A phenylalanine on one strand of the target, a DUF5776 domain-containing protein from Staphylococcus equorum, lay where all three binding loops (CDRs) of the starting nanobody met. Around it were hydrophobic side chains from helices and loops, with an aspartate farther along the strand. All structures and outcomes below are a structural model's predictions, plausible but untested by experiment.

Target sequence: MTADKAFVTEINLNKIEGYVSHIPKSVEVIKKCKLYETISFNNDPIKTLKPGMTLDIVDLAFTDKLTPRLKTSDGYYLTANEKFVDIIN

Starting nanobody, the first baseline: QVQLVESGGGLVQAGGTLKLSCAASGSIDIILFMAWYRQAPGKQRELVASILINGNTYYADSVKGRFTISKDNAENTLYLRMNSLKPEDTAVYYCKAIIYPSGGAFSYWGQGTQVTVSS

Predicted starting complex, target first:
Amino acid sequence: MTADKAFVTEINLNKIEGYVSHIPKSVEVIKKCKLYETISFNNDPIKTLKPGMTLDIVDLAFTDKLTPRLKTSDGYYLTANEKFVDIIN
Amino acid sequence: QVQLVESGGGLVQAGGTLKLSCAASGSIDIILFMAWYRQAPGKQRELVASILINGNTYYADSVKGRFTISKDNAENTLYLRMNSLKPEDTAVYYCKAIIYPSGGAFSYWGQGTQVTVSS
Repeated sequence: MTADKAFVTEINLNKIEGYVSHIPKSVEVIKKCKLYETISFNNDPIKTLKPGMTLDIVDLAFTDKLTPRLKTSDGYYLTANEKFVDIIN
Repeated sequence: QVQLVESGGGLVQAGGTLKLSCAASGSIDIILFMAWYRQAPGKQRELVASILINGNTYYADSVKGRFTISKDNAENTLYLRMNSLKPEDTAVYYCKAIIYPSGGAFSYWGQGTQVTVSS
């Protein structure tokens, strides 16, 4: 149930600043975070990701509130927040 | 449902220019992300350039300064202007869009347009 187009665009555009804004080949984890089966992070995480781990990325996904998420090659999701990941193009 | 249709490919001499278009049609609510990818024979598909809903652009290093991505929001059309083309730019070019319908955002791909740059 998407809000009207103007509402979604106007309210959530600022939320994507500080997030990965393209689809890299992979990322390196720089701060401890978690891997999830869903984009919403509402279920238990599959795995804790430690700094230095790398993950192959295949897509960028967006929650209902336009929070960007990274989709891994295995079909899982992690934060796209640049405080937690560095891009490897 | 959404369709992406690329056009503007063809054969061009090295140093030449082409402009690719990608027209999006169908049940389009909000286009969050659009991108050009390419796949050369024997290579993996690679991201060439992208544009996010907030206007942020990205270019692969191999095309930076030669290619320009742009969009026409009124026409739901993505463009790639390719200047100073090289034989290594030879590839099938694909359009991608992430579009927000009810219940989440989905990725869509076009069928591709061939670009061939002869030396």

Numbering is sequential along each chain and follows no antibody scheme. Every swap was made in the nanobody.

## Candidate 1

Asp29Gln + Ile30Trp + Ile53Met altered CDR1 and CDR2. Asp29 had a backbone hydrogen bond to target Lys5, Ile30 lay against target Lys5 and Val8, and Ile53 against target Leu13. The swaps were predicted to diminish binding. The pose shifted: Trp30 moved to target Phe7 and Leu66, and Met53 spread across target Val8, Leu13 and Ile16. The hydrogen bond disappeared, as did framework Leu47's contact with target His22, so the added bulk may have displaced the nanobody.

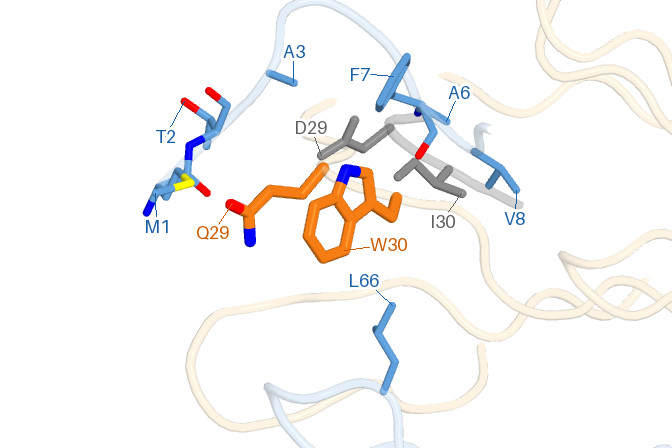
Ile30Trp and Asp29Gln near target Phe7, Val8 and Leu66, with old side chains gray, new ones orange and target residues blue. Only one of the repeated predictions is pictured each time, with dashes for its possible hydrogen bonds; the text goes by what most predictions agree on, which may be fewer bonds.

## Candidate 2

In Leu32Ile + Ser50Asn + Ile98Gln, CDR1's Leu32 had touched target Phe62 and Leu66, CDR2's Ser50 had grazed target His22, and CDR3's Ile98 had covered target Leu60 and Phe62. The complex was predicted to be greatly destabilized, and no reliable pose emerged. A polar amide at 98 probably suited this hydrophobic patch poorly, though either other swap could have contributed.

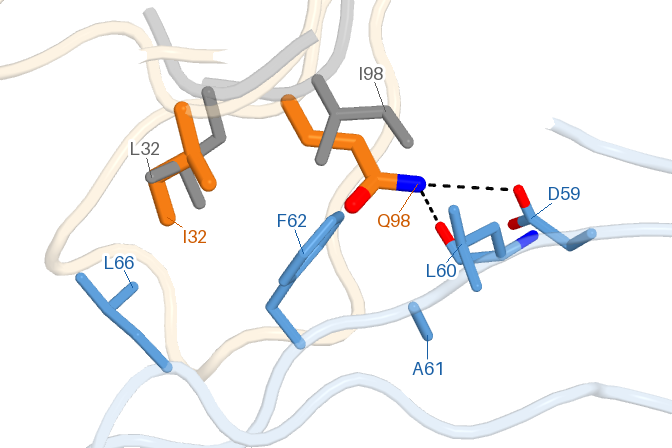
Ile98Gln and Leu32Ile beside target Leu60, Phe62 and Leu66.

## Candidate 3

Ile30Pro + Ala105Leu replaced the isoleucine against target Lys5 and Val8 and a CDR3 alanine that just reached target Phe62. Predicted binding diminished sharply, leaving the nanobody's placement uncertain. Proline could have distorted CDR1, or leucine could have crowded the target strand.

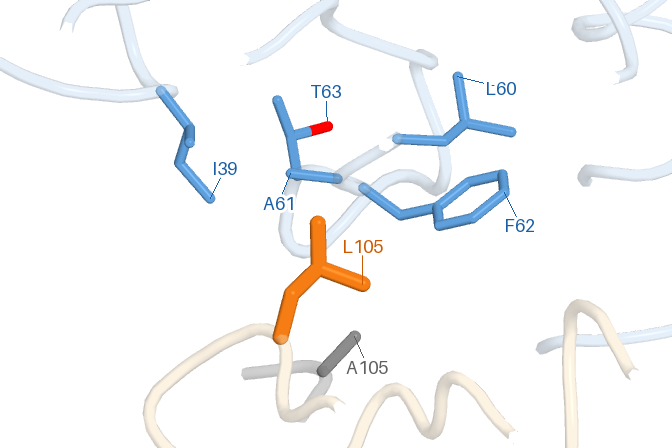
Ala105Leu, laid onto the baseline pose, near target Ala61, Phe62 and Thr63.

## Candidate 4

Ser50Thr + Asn54Leu changed CDR2, where Ser50 skimmed target His22 and Asn54 rested on target Ile16. The pair was predicted to destabilize the complex severely, with no dependable pose. Leucine seems a natural partner for isoleucine, but asparagine can support tight turns, and the loop's shape may have mattered more.

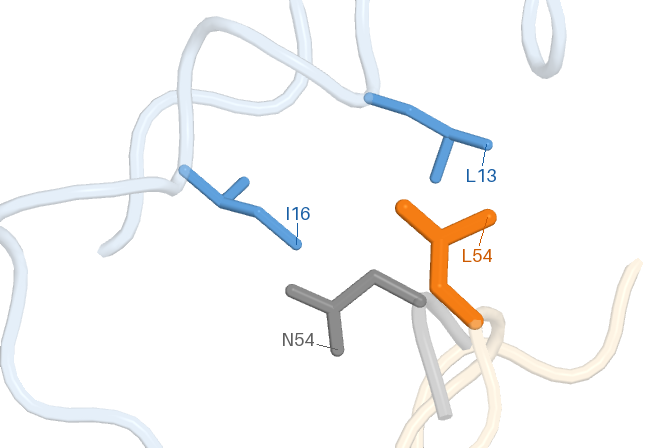
Asn54Leu, laid onto the baseline pose, near target Leu13 and Ile16.

## Candidate 5

Asn54Tyr + Gly103Leu replaced the same neighbor of target Ile16, along with a CDR3 glycine that had no lasting target contact. Binding was predicted to diminish greatly. Tyr54 touched target Thr9, Asn12 and Ile16, and hydrogen-bonded to target Asn12 and the backbone of Val8 and Thr9, while Leu103 stayed free. However, CDR1 lost its hold on target Lys5, and Leu52 left target Phe62. Accommodating the ring may have cost more than its new bonds returned.

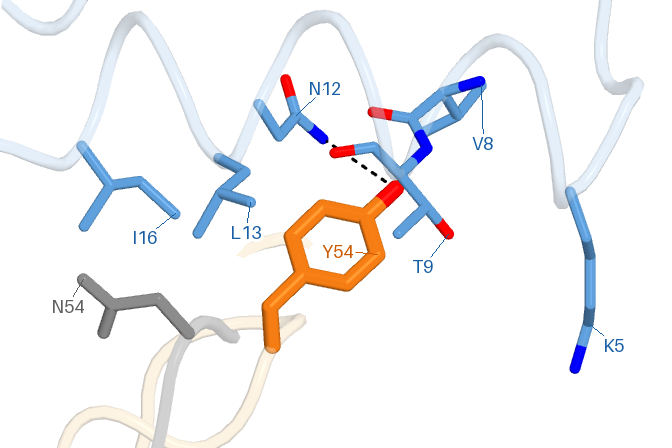
Asn54Tyr among target Val8, Thr9, Asn12 and Ile16.

## Candidate 6

Asp29Glu + Ile30Glu + Tyr58Phe involved both CDR1 contacts with target Lys5 and a CDR2 tyrosine lying against target His22 and Asn89. The set was predicted to destabilize the complex. Glu29 lost the hydrogen bond, Glu30 kept only target Val8, and Phe58 only target His22. The glutamates formed no salt bridge with the lysine, so apparently nothing repaid these losses.

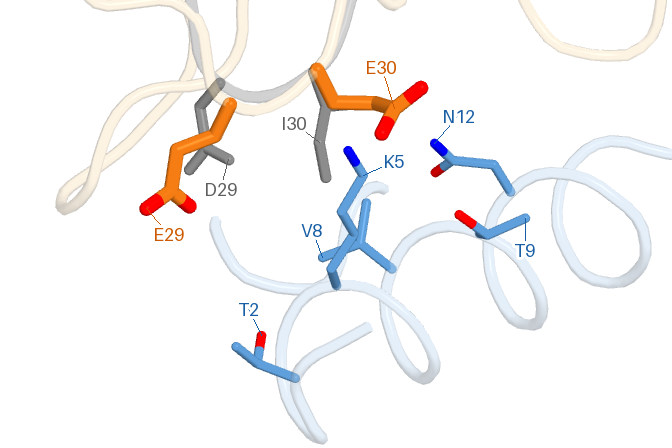
Ile30Glu and Asp29Glu near target Lys5 and Val8.

## Candidate 7

Asn54Gly, made alone, removed the side chain resting on target Ile16. This was predicted to diminish binding. Gly54 only brushed target Leu13, and Asp29's hydrogen bond to target Lys5 was lost. Glycine also accommodates turns, so asparagine probably contributed through its side chain as well, perhaps steadying the neighboring loop.

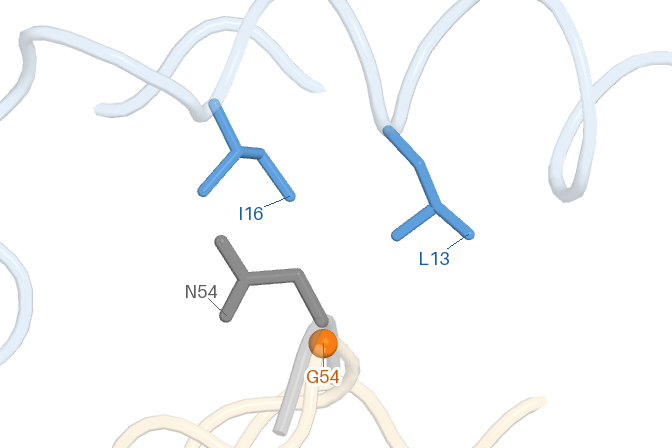
Asn54Gly near target Leu13 and Ile16.

## Candidate 8

Ser50Gly + Asn54Ser + Ser102Lys changed the light contact with target His22, the contact with target Ile16, and a CDR3 serine without a regular partner. A destabilized complex was predicted. The nanobody adopted a different pose, with Gly50 and Ser54 off the target and Lys102 grazing target Ser21. Trimming CDR2 may have removed what held it in place.

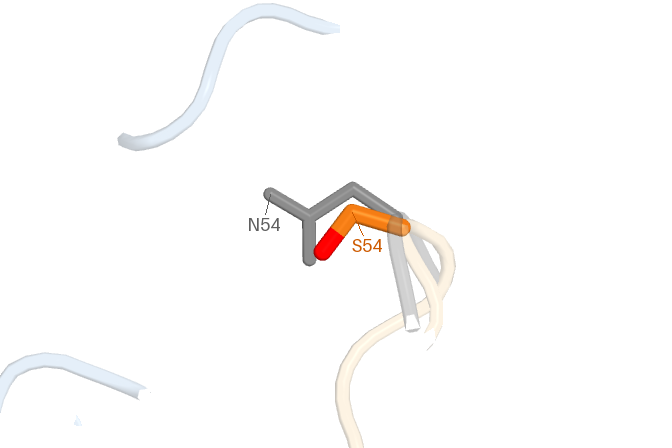
Asn54Ser, with the old binder laid onto the new pose and no target residue close enough to draw.

## Candidate 9

Tyr58Lys + Ser107Tyr exchanged the ring against target His22 and Asn89, and the CDR3 serine hydrogen-bonded to target Asp59. The swaps were predicted to diminish binding drastically, and no trustworthy pose was found. Lysine lacks a flat packing face, and tyrosine holds its hydroxyl much farther out than serine does; either could have been responsible.

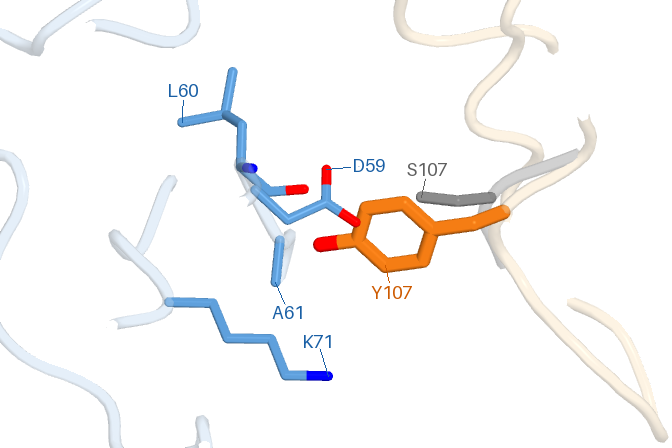
Ser107Tyr, laid onto the baseline pose, near target Asp59, Leu60 and Ala61.

## Candidate 10

Ile53Val + Ser107Thr made conservative changes opposite target Leu13 and Asp59, respectively. The prediction was for diminished binding. Val53 still met target Leu13, but Thr107 lost the hydrogen bond to target Asp59. Elsewhere, Tyr100 gained target Val8 and Ile30 lost target Lys5. The missing hydrogen bond was a plausible cause, with threonine's methyl group perhaps misdirecting its hydroxyl.

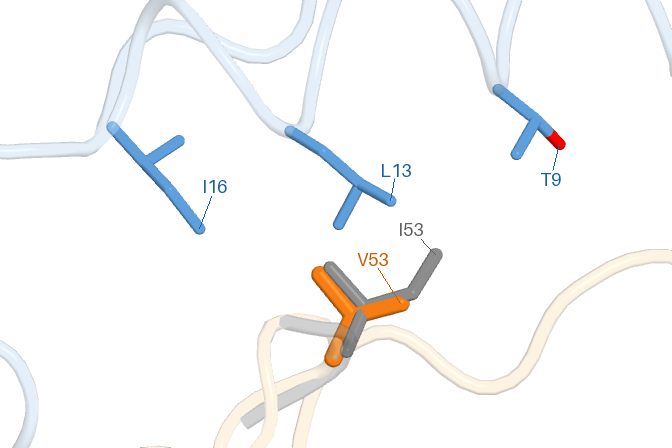
Ile53Val near target Thr9, Leu13 and Ile16.

## Candidate 11

Gly103Lys placed a long, charged side chain at a CDR3 position with no lasting target contact. Predicted binding was essentially unchanged. Lys103 only skirted target Asp64, forming no salt bridge, and probably stayed mostly in solvent. The swap was not kept.

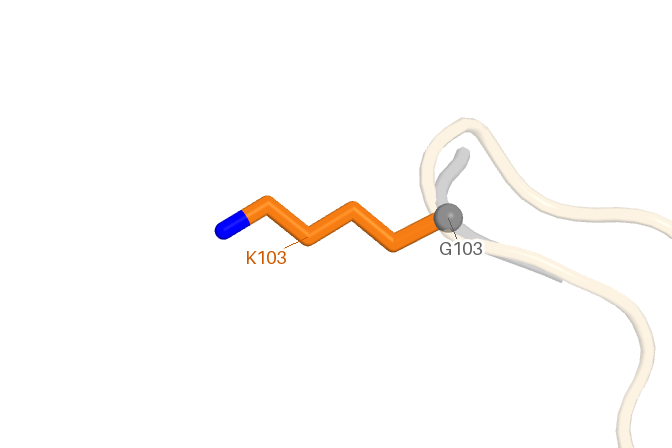
Gly103Lys, with no target residue close enough to draw.

## Candidate 12

Leu52Ile + Ser102Asp changed a CDR2 leucine nestled among target Ile16, Ser21 and Phe62, plus the unengaged CDR3 serine. The complex was predicted to be about as stable as before. Ile52 kept the same partners and Asp102 found none, suggesting that a similarly sized aliphatic residue served equally well at 52. The baseline stayed.

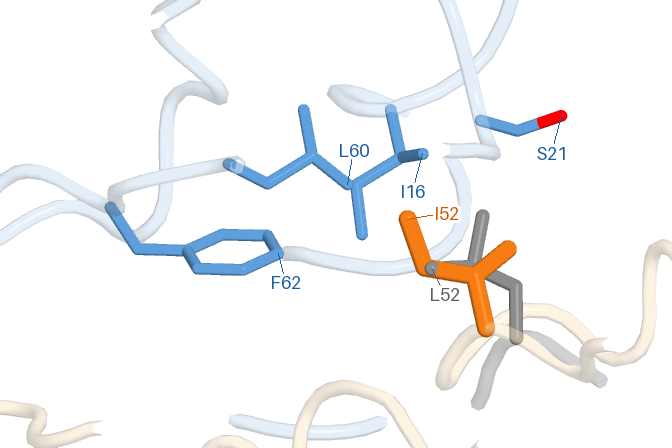
Leu52Ile among target Ile16, Ser21, Leu60 and Phe62.

## Candidate 13

Leu32Phe + Ser102Lys enlarged the residue against target Phe62 and Leu66, and again altered the free serine. Together they were predicted to destabilize the complex greatly, and the pose could not be assigned. Since position 102 had lain outside the interface, crowding by the ring at 32 seemed likelier, though neither swap was tested alone.

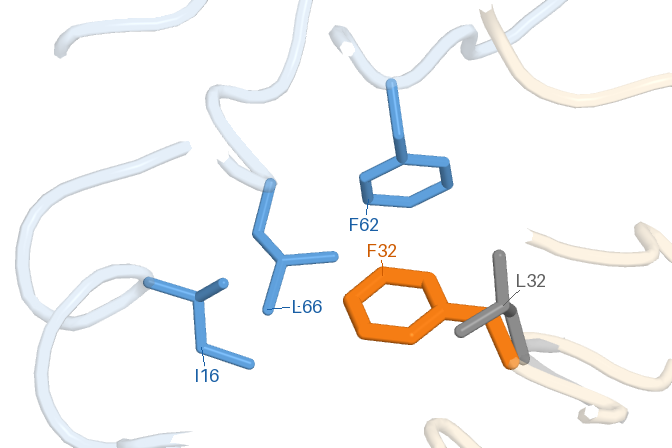
Leu32Phe near target Ile16, Phe62 and Leu66.

## Candidate 14

Leu52Tyr + Ile98Trp + Gly103Lys put aromatics at two positions bordering target Phe62, with Leu52 also touching target Ile16 and Ser21, and Ile98 target Leu60. Gly103 had been free. Binding was predicted to diminish steeply, with no credible pose. Gly103Lys alone had been neutral, so one or both rings probably overfilled the space.

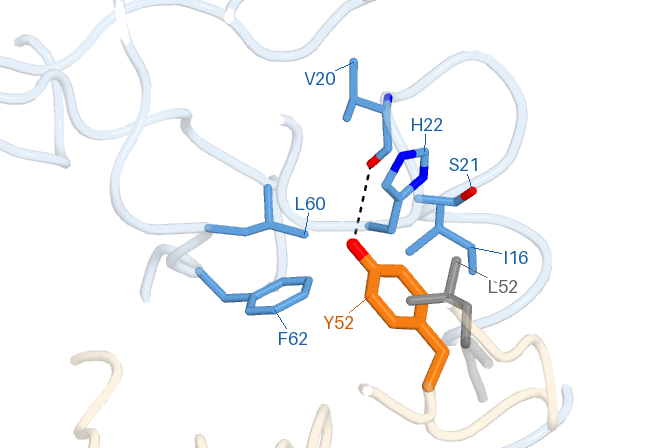
Leu52Tyr among target Ile16, Ser21, His22 and Phe62.

## Candidate 15

Asp29Glu + Leu32Ser + Asn56Asp altered the residue bonded to target Lys5, the leucine on target Phe62 and Leu66, and a CDR2 asparagine grazing target Ser21. The model predicted a heavily destabilized complex and settled on no pose. Serine may have left the hydrophobic patch uncovered. With isoleucine and phenylalanine also appearing only in unfavorable combinations, position 32 seemed to need leucine's particular shape.

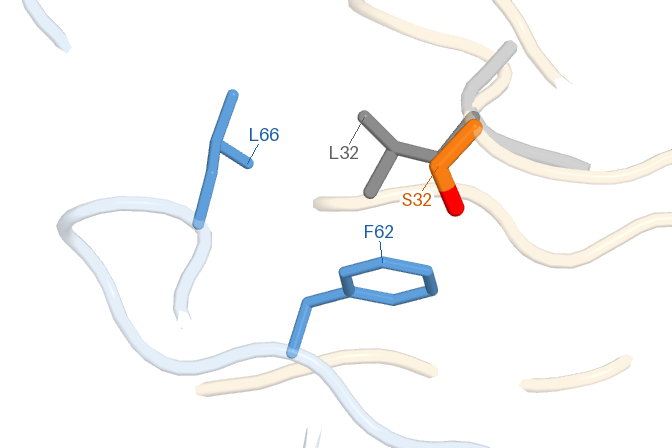
Leu32Ser, laid onto the baseline pose, near target Phe62 and Leu66.

## Candidate 16

Phe33Tyr + Asn56Tyr + Tyr100Met spanned all three CDRs. Phe33 had lain against target Ile23 and Leu60, and Asn56 had grazed target Ser21. Tyr100 had touched target Asp64 and Leu66 and hydrogen-bonded to the backbone of that aspartate. The set was predicted to boost binding and became the baseline. Tyr33 added contact with target His22 and a hydrogen bond to the backbone of target Ile23, Tyr56 settled against target Ser21, and Met100 kept only target Leu66. Fuller coverage of the target loop may have outweighed the lost bond, but no swap could be credited individually.

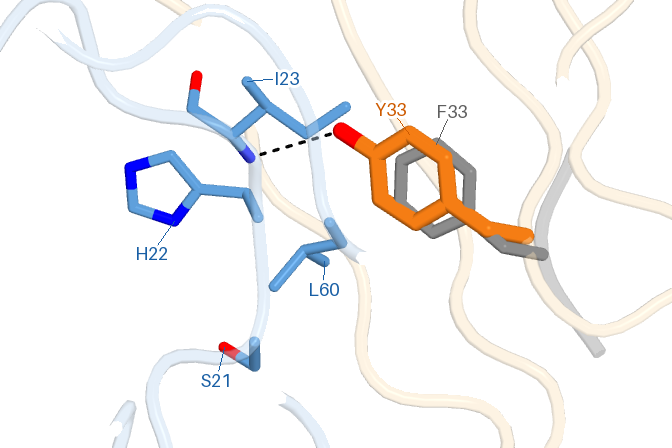
Phe33Tyr beside target Ser21, His22, Ile23 and Leu60.

## Candidate 17

Ile53Gln + Lys96Arg + Ile98Tyr came next. Ile53 now only brushed target Leu13 and Ile16, CDR3's Lys96 touched target Ile23 and formed a salt bridge with target Asp59, and Ile98 covered target Leu60 and Phe62. The swaps were predicted to diminish binding severely, leaving no reliable pose. Arginine preserved the charge but changed its geometry, and tyrosine may have been too bulky. Their effects could not be separated from that of Gln53.

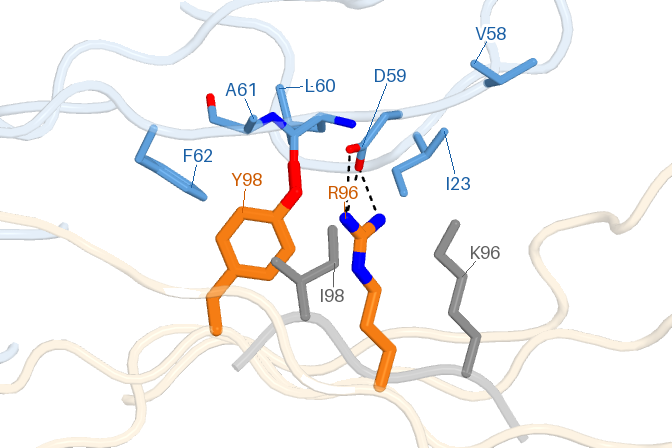
Ile98Tyr and Lys96Arg near target Ile23, Asp59, Leu60 and Phe62.

## Candidate 18

Ala105Ser added a hydroxyl to a CDR3 residue that had no persistent target contact in this baseline. The swap was predicted to stabilize the complex and was carried forward. Ser105 lay against target Phe62 and hydrogen-bonded to its backbone through both its own backbone and its side chain. Met100 also gained target Phe62, while Leu32 lost target Leu66. A small polar group probably suited the strand's exposed edge, fastening CDR3 where the earlier leucine could offer no side-chain hydrogen bond.

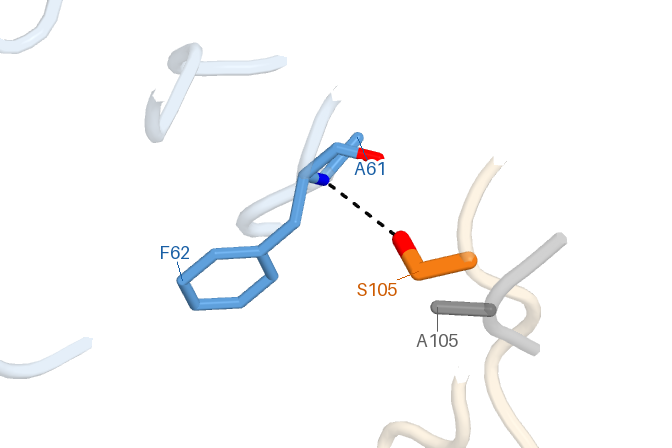
Ala105Ser beside target Ala61 and Phe62.

## Candidate 19

Tyr33Leu + Pro101Gly replaced the tyrosine that touched target His22 and Ile23 and bonded to the latter's backbone, along with a CDR3 proline lacking a steady partner. The pair was predicted to boost binding and became the baseline. Leu33 only grazed target Ser21 and Leu60, Gly101 remained free, and Met100 lost target Phe62 and Leu66. The contacts did not explain the gain; glycine may have let CDR3 relax, or leucine may have eased crowding.

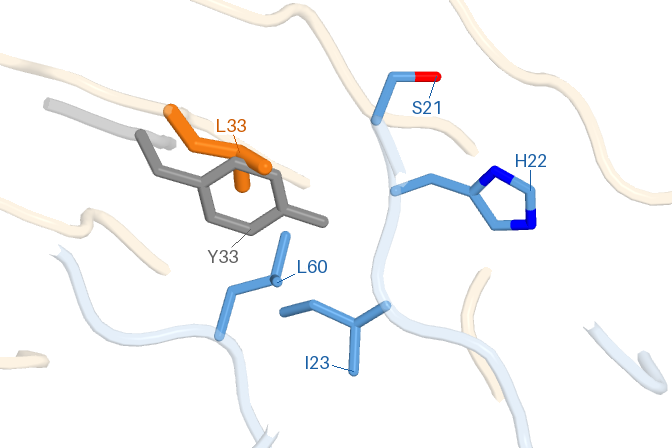
Tyr33Leu near target Ser21, His22, Ile23 and Leu60.

## What the predictions favored

Candidate 19 was the best design overall, carrying Phe33Leu + Asn56Tyr + Tyr100Met + Pro101Gly + Ala105Ser relative to the start. It was predicted to bind far better than the starting nanobody, with a confidently modelled interface.

Final nanobody: QVQLVESGGGLVQAGGTLKLSCAASGSIDIILLMAWYRQAPGKQRELVASILINGYTYYADSVKGRFTISKDNAENTLYLRMNSLKPEDTAVYYCKAIIMGSGGSFSYWGQGTQVTVSS

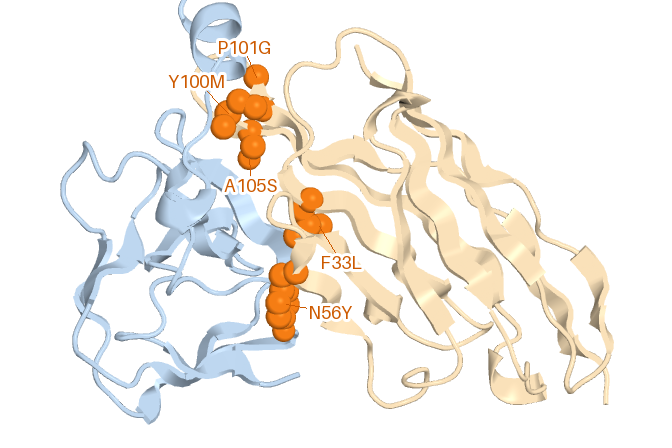
The final complex, with the target pale blue, the nanobody pale orange and side chains that differ from the start as orange spheres.

The predictions favored medium-sized aliphatic residues around target Phe62 and its neighbors: Leu32, Ile98, and leucine or isoleucine at 52. They also favored a small hydroxyl at 105 to engage the backbone of target Phe62, the only gain traced to a single swap. Target Asp59 was best served by Lys96's salt bridge and Ser107's hydrogen bond.

Farther out, the preferred design set Ile30 against target Phe7, Val8 and Ile11, and Ile53 and Asn54 against the helix bearing target Leu13 and Ile16. Tyr56 covered target Ser21, while Tyr58 and Leu47 met target His22. Position 33 did not need a ring, and positions 102 and 103 could accept a charge without evident benefit.

The modelled results argued against aromatics at 32, 52 or 98, polar residues at 32 or 98, and replacing Asn54 or Ser107, although most of that evidence came from combined swaps. They favored a close fit around the target's phenylalanine, with well-placed hydrogen bonds along its strand, over extra bulk that displaced existing contacts.